# Editing a minibinder against a Streptococcus bacteriocin immunity protein

The target is a bacteriocin immunity protein from Streptococcus.

Target sequence: MIDIKTNKTLLGQIETILNTQLLSVQELAILKHAQTALQHDEYLLKVIAYLKQELSPLAISNSLTPEVSGLFLEINRQHPVTRAAAIWNFLVPKTK

Starting binder sequence: MSDEEIIEIIERIFEIIDDIAMYVIKDKGEGISDEIKRTLTEIARIAYRIGYRFEEEYLRRRLN

Predicted complex (target, then binder):
Amino acid sequence: MIDIKTNKTLLGQIETILNTQLLSVQELAILKHAQTALQHDEYLLKVIAYLKQELSPLAISNSLTPEVSGLFLEINRQHPVTRAAAIWNFLVPKTK
Amino acid sequence: MSDEEIIEIIERIFEIIDDIAMYVIKDKGEGISDEIKRTLTEIARIAYRIGYRFEEEYLRRRLN
Repeated sequence: MIDIKTNKTLLGQIETILNTQLLSVQELAILKHAQTALQHDEYLLKVIAYLKQELSPLAISNSLTPEVSGLFLEINRQHPVTRAAAIWNFLVPKTK
Repeated sequence: MSDEEIIEIIERIFEIIDDIAMYVIKDKGEGISDEIKRTLTEIARIAYRIGYRFEEEYLRRRLN
């Protein structure tokens, strides 16, 4: 049960992985970057796009740990990449 | 070719890459050689780098 519906829940999942799992150098760098972005209240969908972008090559190379693989699968289940421009539209404030 | 048509092509490529990635995870890469995985990995990195940069530039122009 991986809860990634909000910045707070995604941050919690990432921190749990960072604190409990032995990660590759690449996985560590990616998750630390995402952690920092979430701590600075970056838009959820922008962080999700970053994670998909950086984790997809590692998934293809069979380089993801089981826990990060689970996170990657859940991200793709909830956020299929069918309209990247639509993701960017959610990142741009509609009103100011 | 319009920016919107280019973005649709980029998103199609991202869908293919993500499908390949999910397939490798579910099959644990058993049916794909290490050399092919390496090649697909580099294609994915190039595609995302170019596509993400183009989409950012597209949004930036829309905000101006």

All structures and binding outcomes here are model predictions, and experiments might show something different.

## Candidate 1

The binder's A21, in its first helix, sits against target residues S56, I60 and F72. What follows from changing A to V at position 21?

Computed binding goes down, and the starting design remains the current lead. No reliable bound arrangement emerges, but a likely reason is that branched valine needs more room than this site offers.

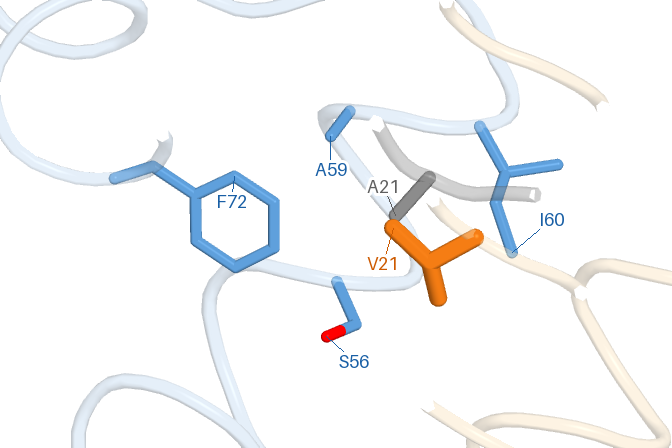
A to V at position 21, with the old side chain gray, the new one orange, and target S56, A59, I60 and F72 blue. In every panel, a dashed line is a polar contact in that particular model; the text follows the consensus of the predictions, so the two can differ.

## Candidate 2

Binder A21 touches target S56, I60 and F72, while L59 in the binder's second helix meets target W88. How does A to I at position 21 fare together with L to P at position 59?

The pair is predicted to be deleterious and is set aside. Its placement on the target is uncertain. Isoleucine may crowd the alanine site, and proline may disrupt the helix, but their effects cannot be separated here.

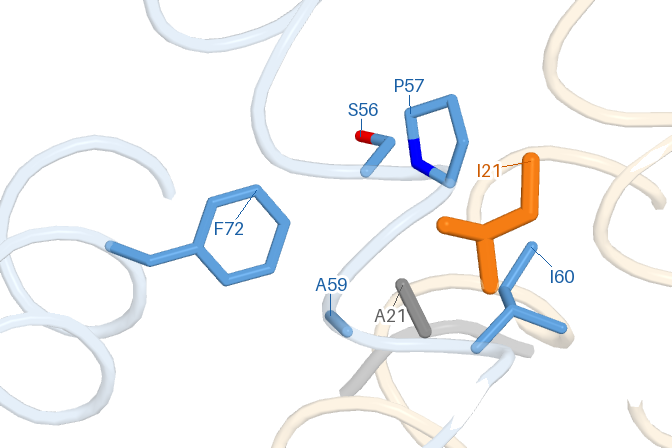
A to I at position 21, laid onto the earlier design's pose, with target S56, P57, A59, I60 and F72.

## Candidate 3

In the binder's first helix, E15 rests against target V81. What does E to L at position 15 do?

The edit is predicted to be neutral, so the current lead stays. Leucine still touches target V81, while binder E11 loses a hydrogen bond to the backbone of target A84. The carbon atoms of either side chain may serve the valine contact adequately.

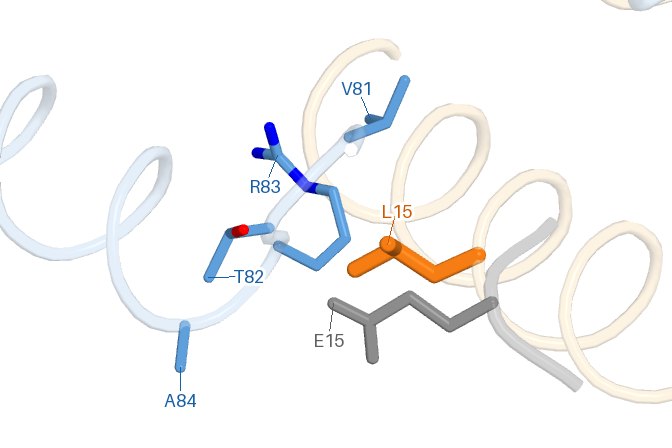
E to L at position 15, with target V81, T82, R83 and A84.

## Candidate 4

Binder T41, in the second helix, contacts target P57 and S61 and forms a hydrogen bond to that proline's backbone. How does binding respond to T to L at position 41?

This candidate is predicted to bind worse and is dropped. Its contacts cannot be assigned with confidence. Leucine cannot make the side-chain hydrogen bond, and it may also be too large for such a close approach.

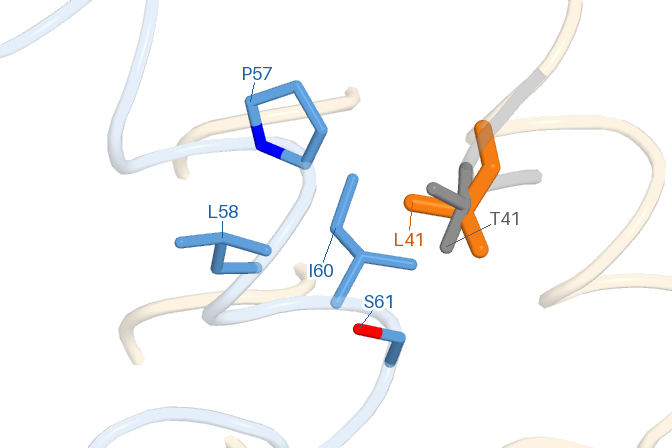
T to L at position 41, laid onto the earlier design's pose, with target P57, L58, I60 and S61.

## Candidate 5

Along the binder's second helix, Y52 lies against target A49 and Q53, and binder E55 touches target A84. What happens with Y to S at position 52 plus E to F at position 55?

Computed binding goes down, and neither edit is kept. With no dependable model of the complex, contacts do not explain the result, and either edit could be responsible.

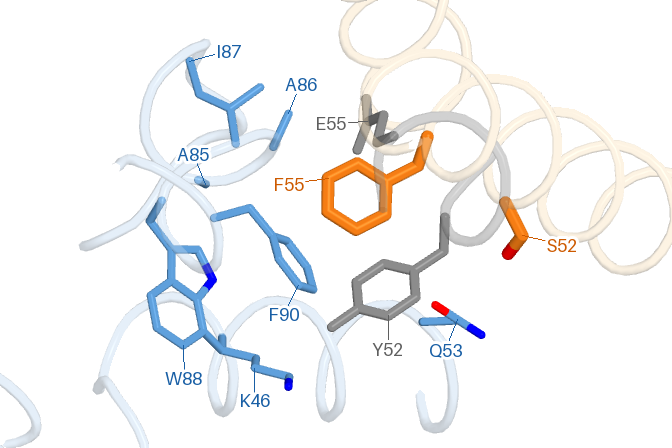
Y to S at position 52 and E to F at position 55, with target residues including K46, Q53, W88 and F90.

## Candidate 6

Near the start of the binder's first helix, I7 has no consistent contact with the target. What is the effect of I to W at position 7?

The edit is predicted to be deleterious, leaving the current lead unchanged. The binding arrangement becomes uncertain. Perhaps the large ring disturbs the binder's own packing or its approach to the target.

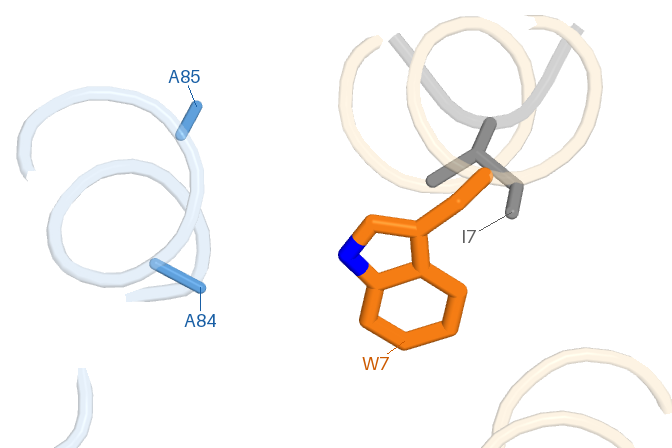
I to W at position 7, with target A84 and A85.

## Candidate 7

Binder M22 reaches from the first helix to L73 and N76 on a target helix. How does M to I at position 22 compare?

It is predicted to bind better and becomes the current lead. Isoleucine touches the same target residues, so the partners alone do not explain the gain. A less flexible hydrophobic side chain may fit this surface while giving up less freedom on binding.

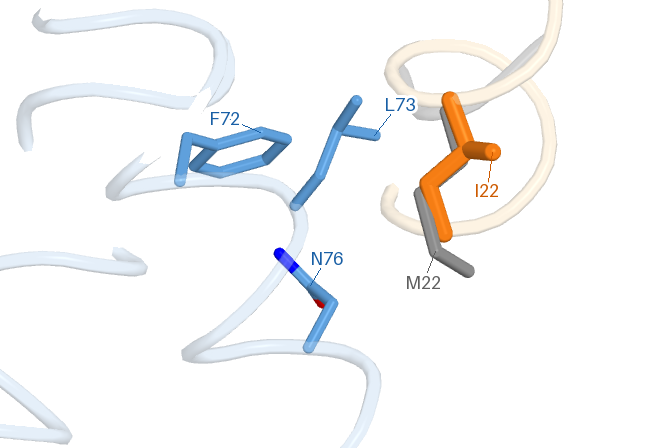
M to I at position 22, with target F72, L73 and N76.

## Candidate 8

In the current lead, E11 on the first helix contacts target R83, and L40 on the binder's second helix grazes target I60. What comes of E to D at position 11 with L to W at position 40?

Computed binding is about the same, and the pair is not carried forward. The shorter aspartate only brushes target A84 and A85, while tryptophan remains at the fringe of target I60. Both sites may be tolerant, although opposing effects could also cancel.

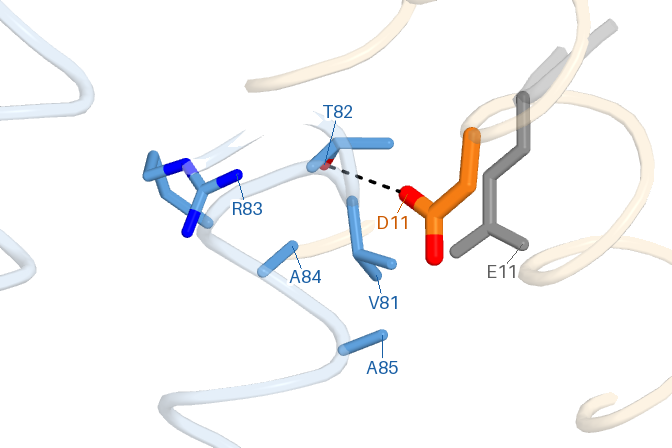
E to D at position 11, with target V81, T82, R83, A84 and A85.

## Candidate 9

Binder T41 now sits against target P57 and S61, without the hydrogen bond seen in the starting design. What does T to A at position 41 bring?

Computed binding goes up, and this edit joins I22 in the current lead. Alanine nestles against target P57 and I60. Since leucine fares worse here, size seems to matter more than a hydroxyl group: a methyl may let the helices settle closely together.

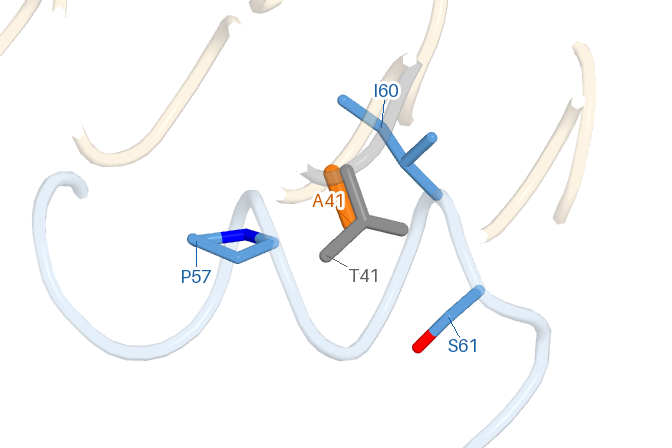
T to A at position 41, with target P57, I60 and S61.

## Candidate 10

On the binder's second helix, Y52 leans on target Q53. How does Y to N at position 52 turn out?

This candidate is predicted to bind far better and takes over as the current lead. Asparagine forms hydrogen bonds with target Q53 and the backbone of target A49. Elsewhere, binder D18 gains contact with target N76, and binder Y48 with target K52 and S56, while binder L59 loses target L91.

A compact amide probably suits these polar partners better than a bulky ring. Serine, tried earlier alongside another edit, is shorter and may be unable to make the same bonds.

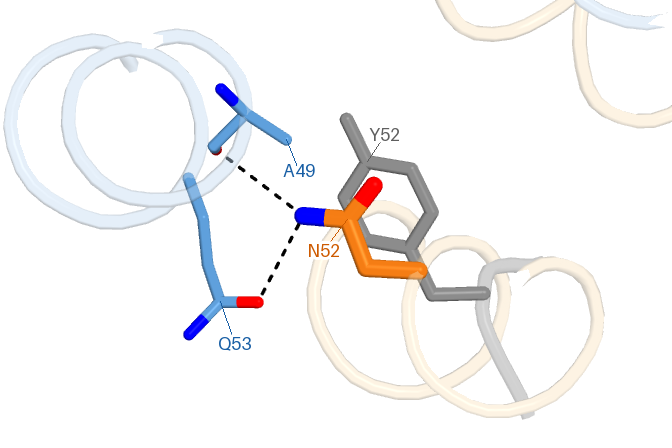
Y to N at position 52, with target A49 and Q53.

## Candidate 11

Binder R49, also in the second helix, touches target Q53 and forms a salt bridge with target E54. What results from R to G at position 49?

The edit is predicted to be deleterious, so arginine stays. Glycine has only a faint contact with target Q53, and the salt bridge is gone. Losing the charge pair probably matters, as may glycine's tendency to loosen a helix.

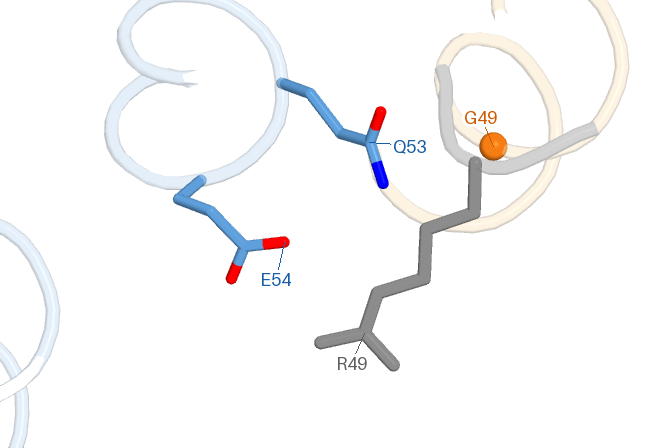
R to G at position 49, with target Q53 and E54.

## Candidate 12

Binder I7 still has no regular partner on the target. Where does I to F at position 7 take the design?

Computed binding goes down sharply, and the current lead is retained. Phenylalanine reaches target W88. Binder D18 and A21 gain interactions with target S56, and binder N52 forms a hydrogen bond to target R83. However, binder F14 loses target V81, and binder Y48 loses target K52 and S56.

The ring may shift the binder into a less favorable fit. Together with the tryptophan result, this suggests that aromatic bulk suits the position poorly, even when it adds a contact.

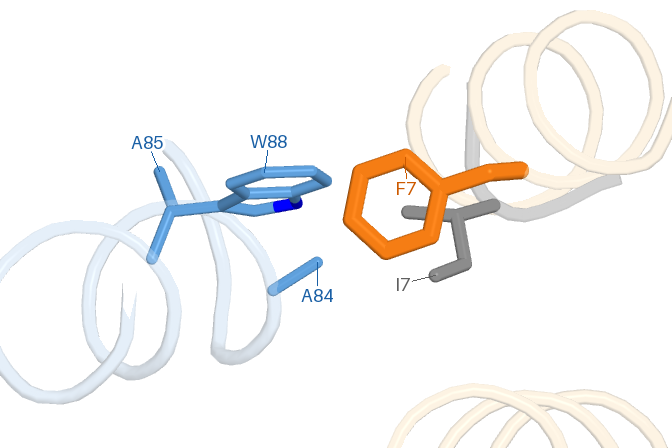
I to F at position 7, with target A84, A85 and W88.

## Candidate 13

From the binder's first helix, I25 fits among target A59, S69, F72 and L73, while E56 on its second helix skims target K46. What is the outcome of I to Y at position 25 with E to Y at position 56?

The combination is predicted to bind far worse and is discarded. Binder Y25 keeps target S69 and L73 but loses A59 and F72. Binder Y56 hardly reaches target K46, and binder D18 loses target N76. A poor fit of tyrosine in the largely hydrophobic pocket around position 25 is plausible, though neither edit is tested alone.

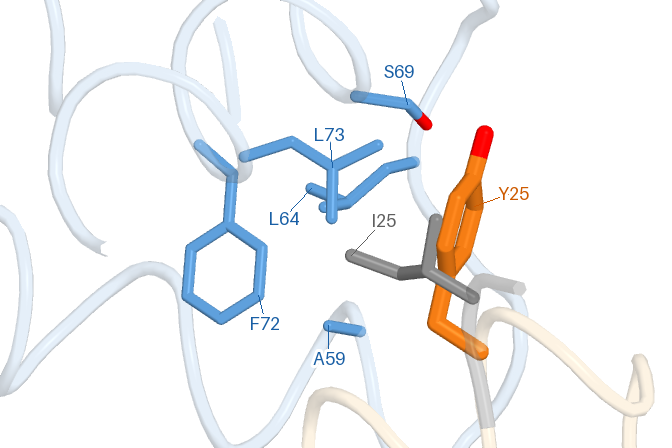
I to Y at position 25, with target A59, L64, S69, F72 and L73.

## Candidate 14

Near the end of the binder's second helix, L59 rests on target W88. How does L to K at position 59 affect the design?

The edit is predicted to be strongly deleterious and is not kept. No trustworthy placement on the target is found. A charged lysine is probably a poor substitute for leucine beside this hydrophobic surface.

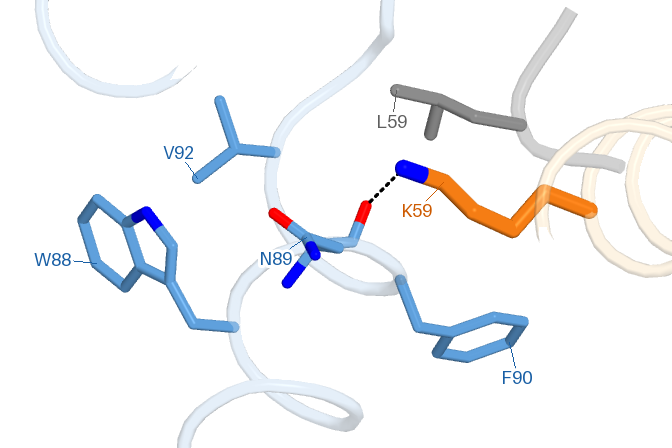
L to K at position 59, with target W88, N89, F90 and V92.

## Candidate 15

Binder E56 makes only glancing contact with target K46. What follows from E to F at position 56?

Computed binding stays roughly level, and the current lead keeps its glutamate. Phenylalanine makes fuller contact with target K46. That packing may be too peripheral to matter, or may merely offset a lost attraction between opposite charges.

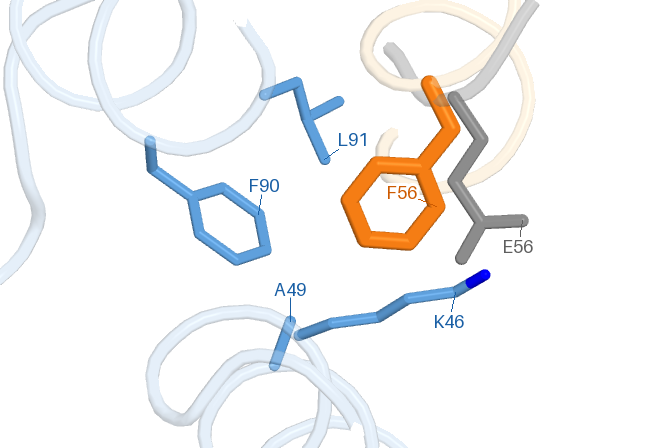
E to F at position 56, with target K46, A49, F90 and L91.

## Candidate 16

Neither I10 nor D27, both in the binder's first helix, keeps a lasting contact with the target. What happens with I to L at position 10 and D to N at position 27?

The pair is predicted to be beneficial, and both edits enter the current lead. Neither new residue engages the target consistently. Elsewhere, binder V24, K37 and Y58 gain contact with target N62, S61 and W88, respectively. Binder D18 loses target N76, and binder Y48 loses target K52 and S56. An indirect effect on helix packing is possible, but neither edit can be credited alone.

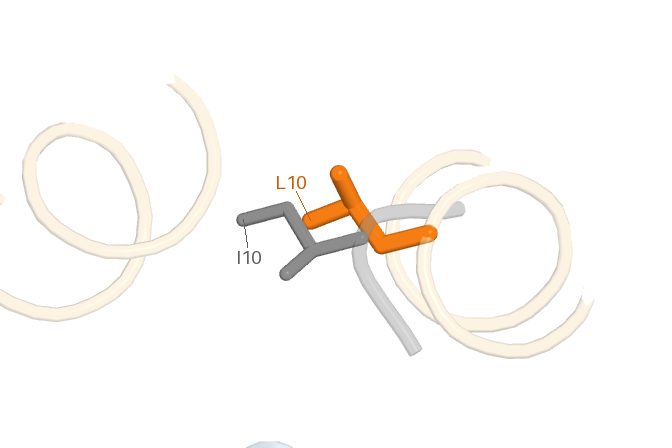
I to L at position 10, with no target residue close enough to be drawn.

## The final design and what the target wants

Candidate 16 ranks best overall and is predicted to bind far better than the starting design. It carries I to L at position 10, M to I at position 22, D to N at position 27, T to A at position 41 and Y to N at position 52.

Final binder sequence: MSDEEIIEILERIFEIIDDIAIYVIKNKGEGISDEIKRTLAEIARIAYRIGNRFEEEYLRRRLN

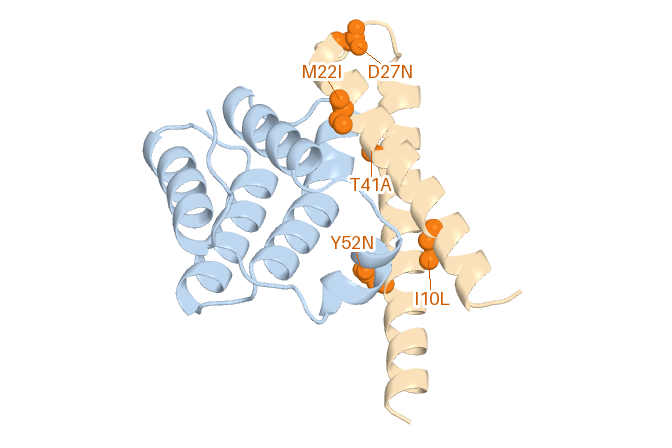
The whole final complex, with the target pale blue, the binder pale orange, and side chains that differ from the start as orange spheres.

The predictions favor small side chains where the binder approaches target P57, I60 and F72, with alanine at binder positions 21 and 41. Nearby, they favor isoleucine at position 22 against target L73 and N76, while the retained binder I25 fills the pocket of target A59, S69, F72 and L73. At the other end, binder Y58 and L59 cover hydrophobic target I87, W88 and L91, with leucine much preferred to lysine at position 59.

The polar part of the interface favors asparagine at binder position 52, hydrogen bonded to target Q53, and arginine over glycine at position 49. Binder D18 forms a salt bridge with target K52, though no edit tests its importance. Binder positions 15 and 56 appear tolerant of the hydrophobic replacements tried singly.

The predictions argue against larger side chains at binder positions 21 and 41, aromatic rings at 7, glycine at 49 and lysine at 59, and less certainly against tyrosine at 25.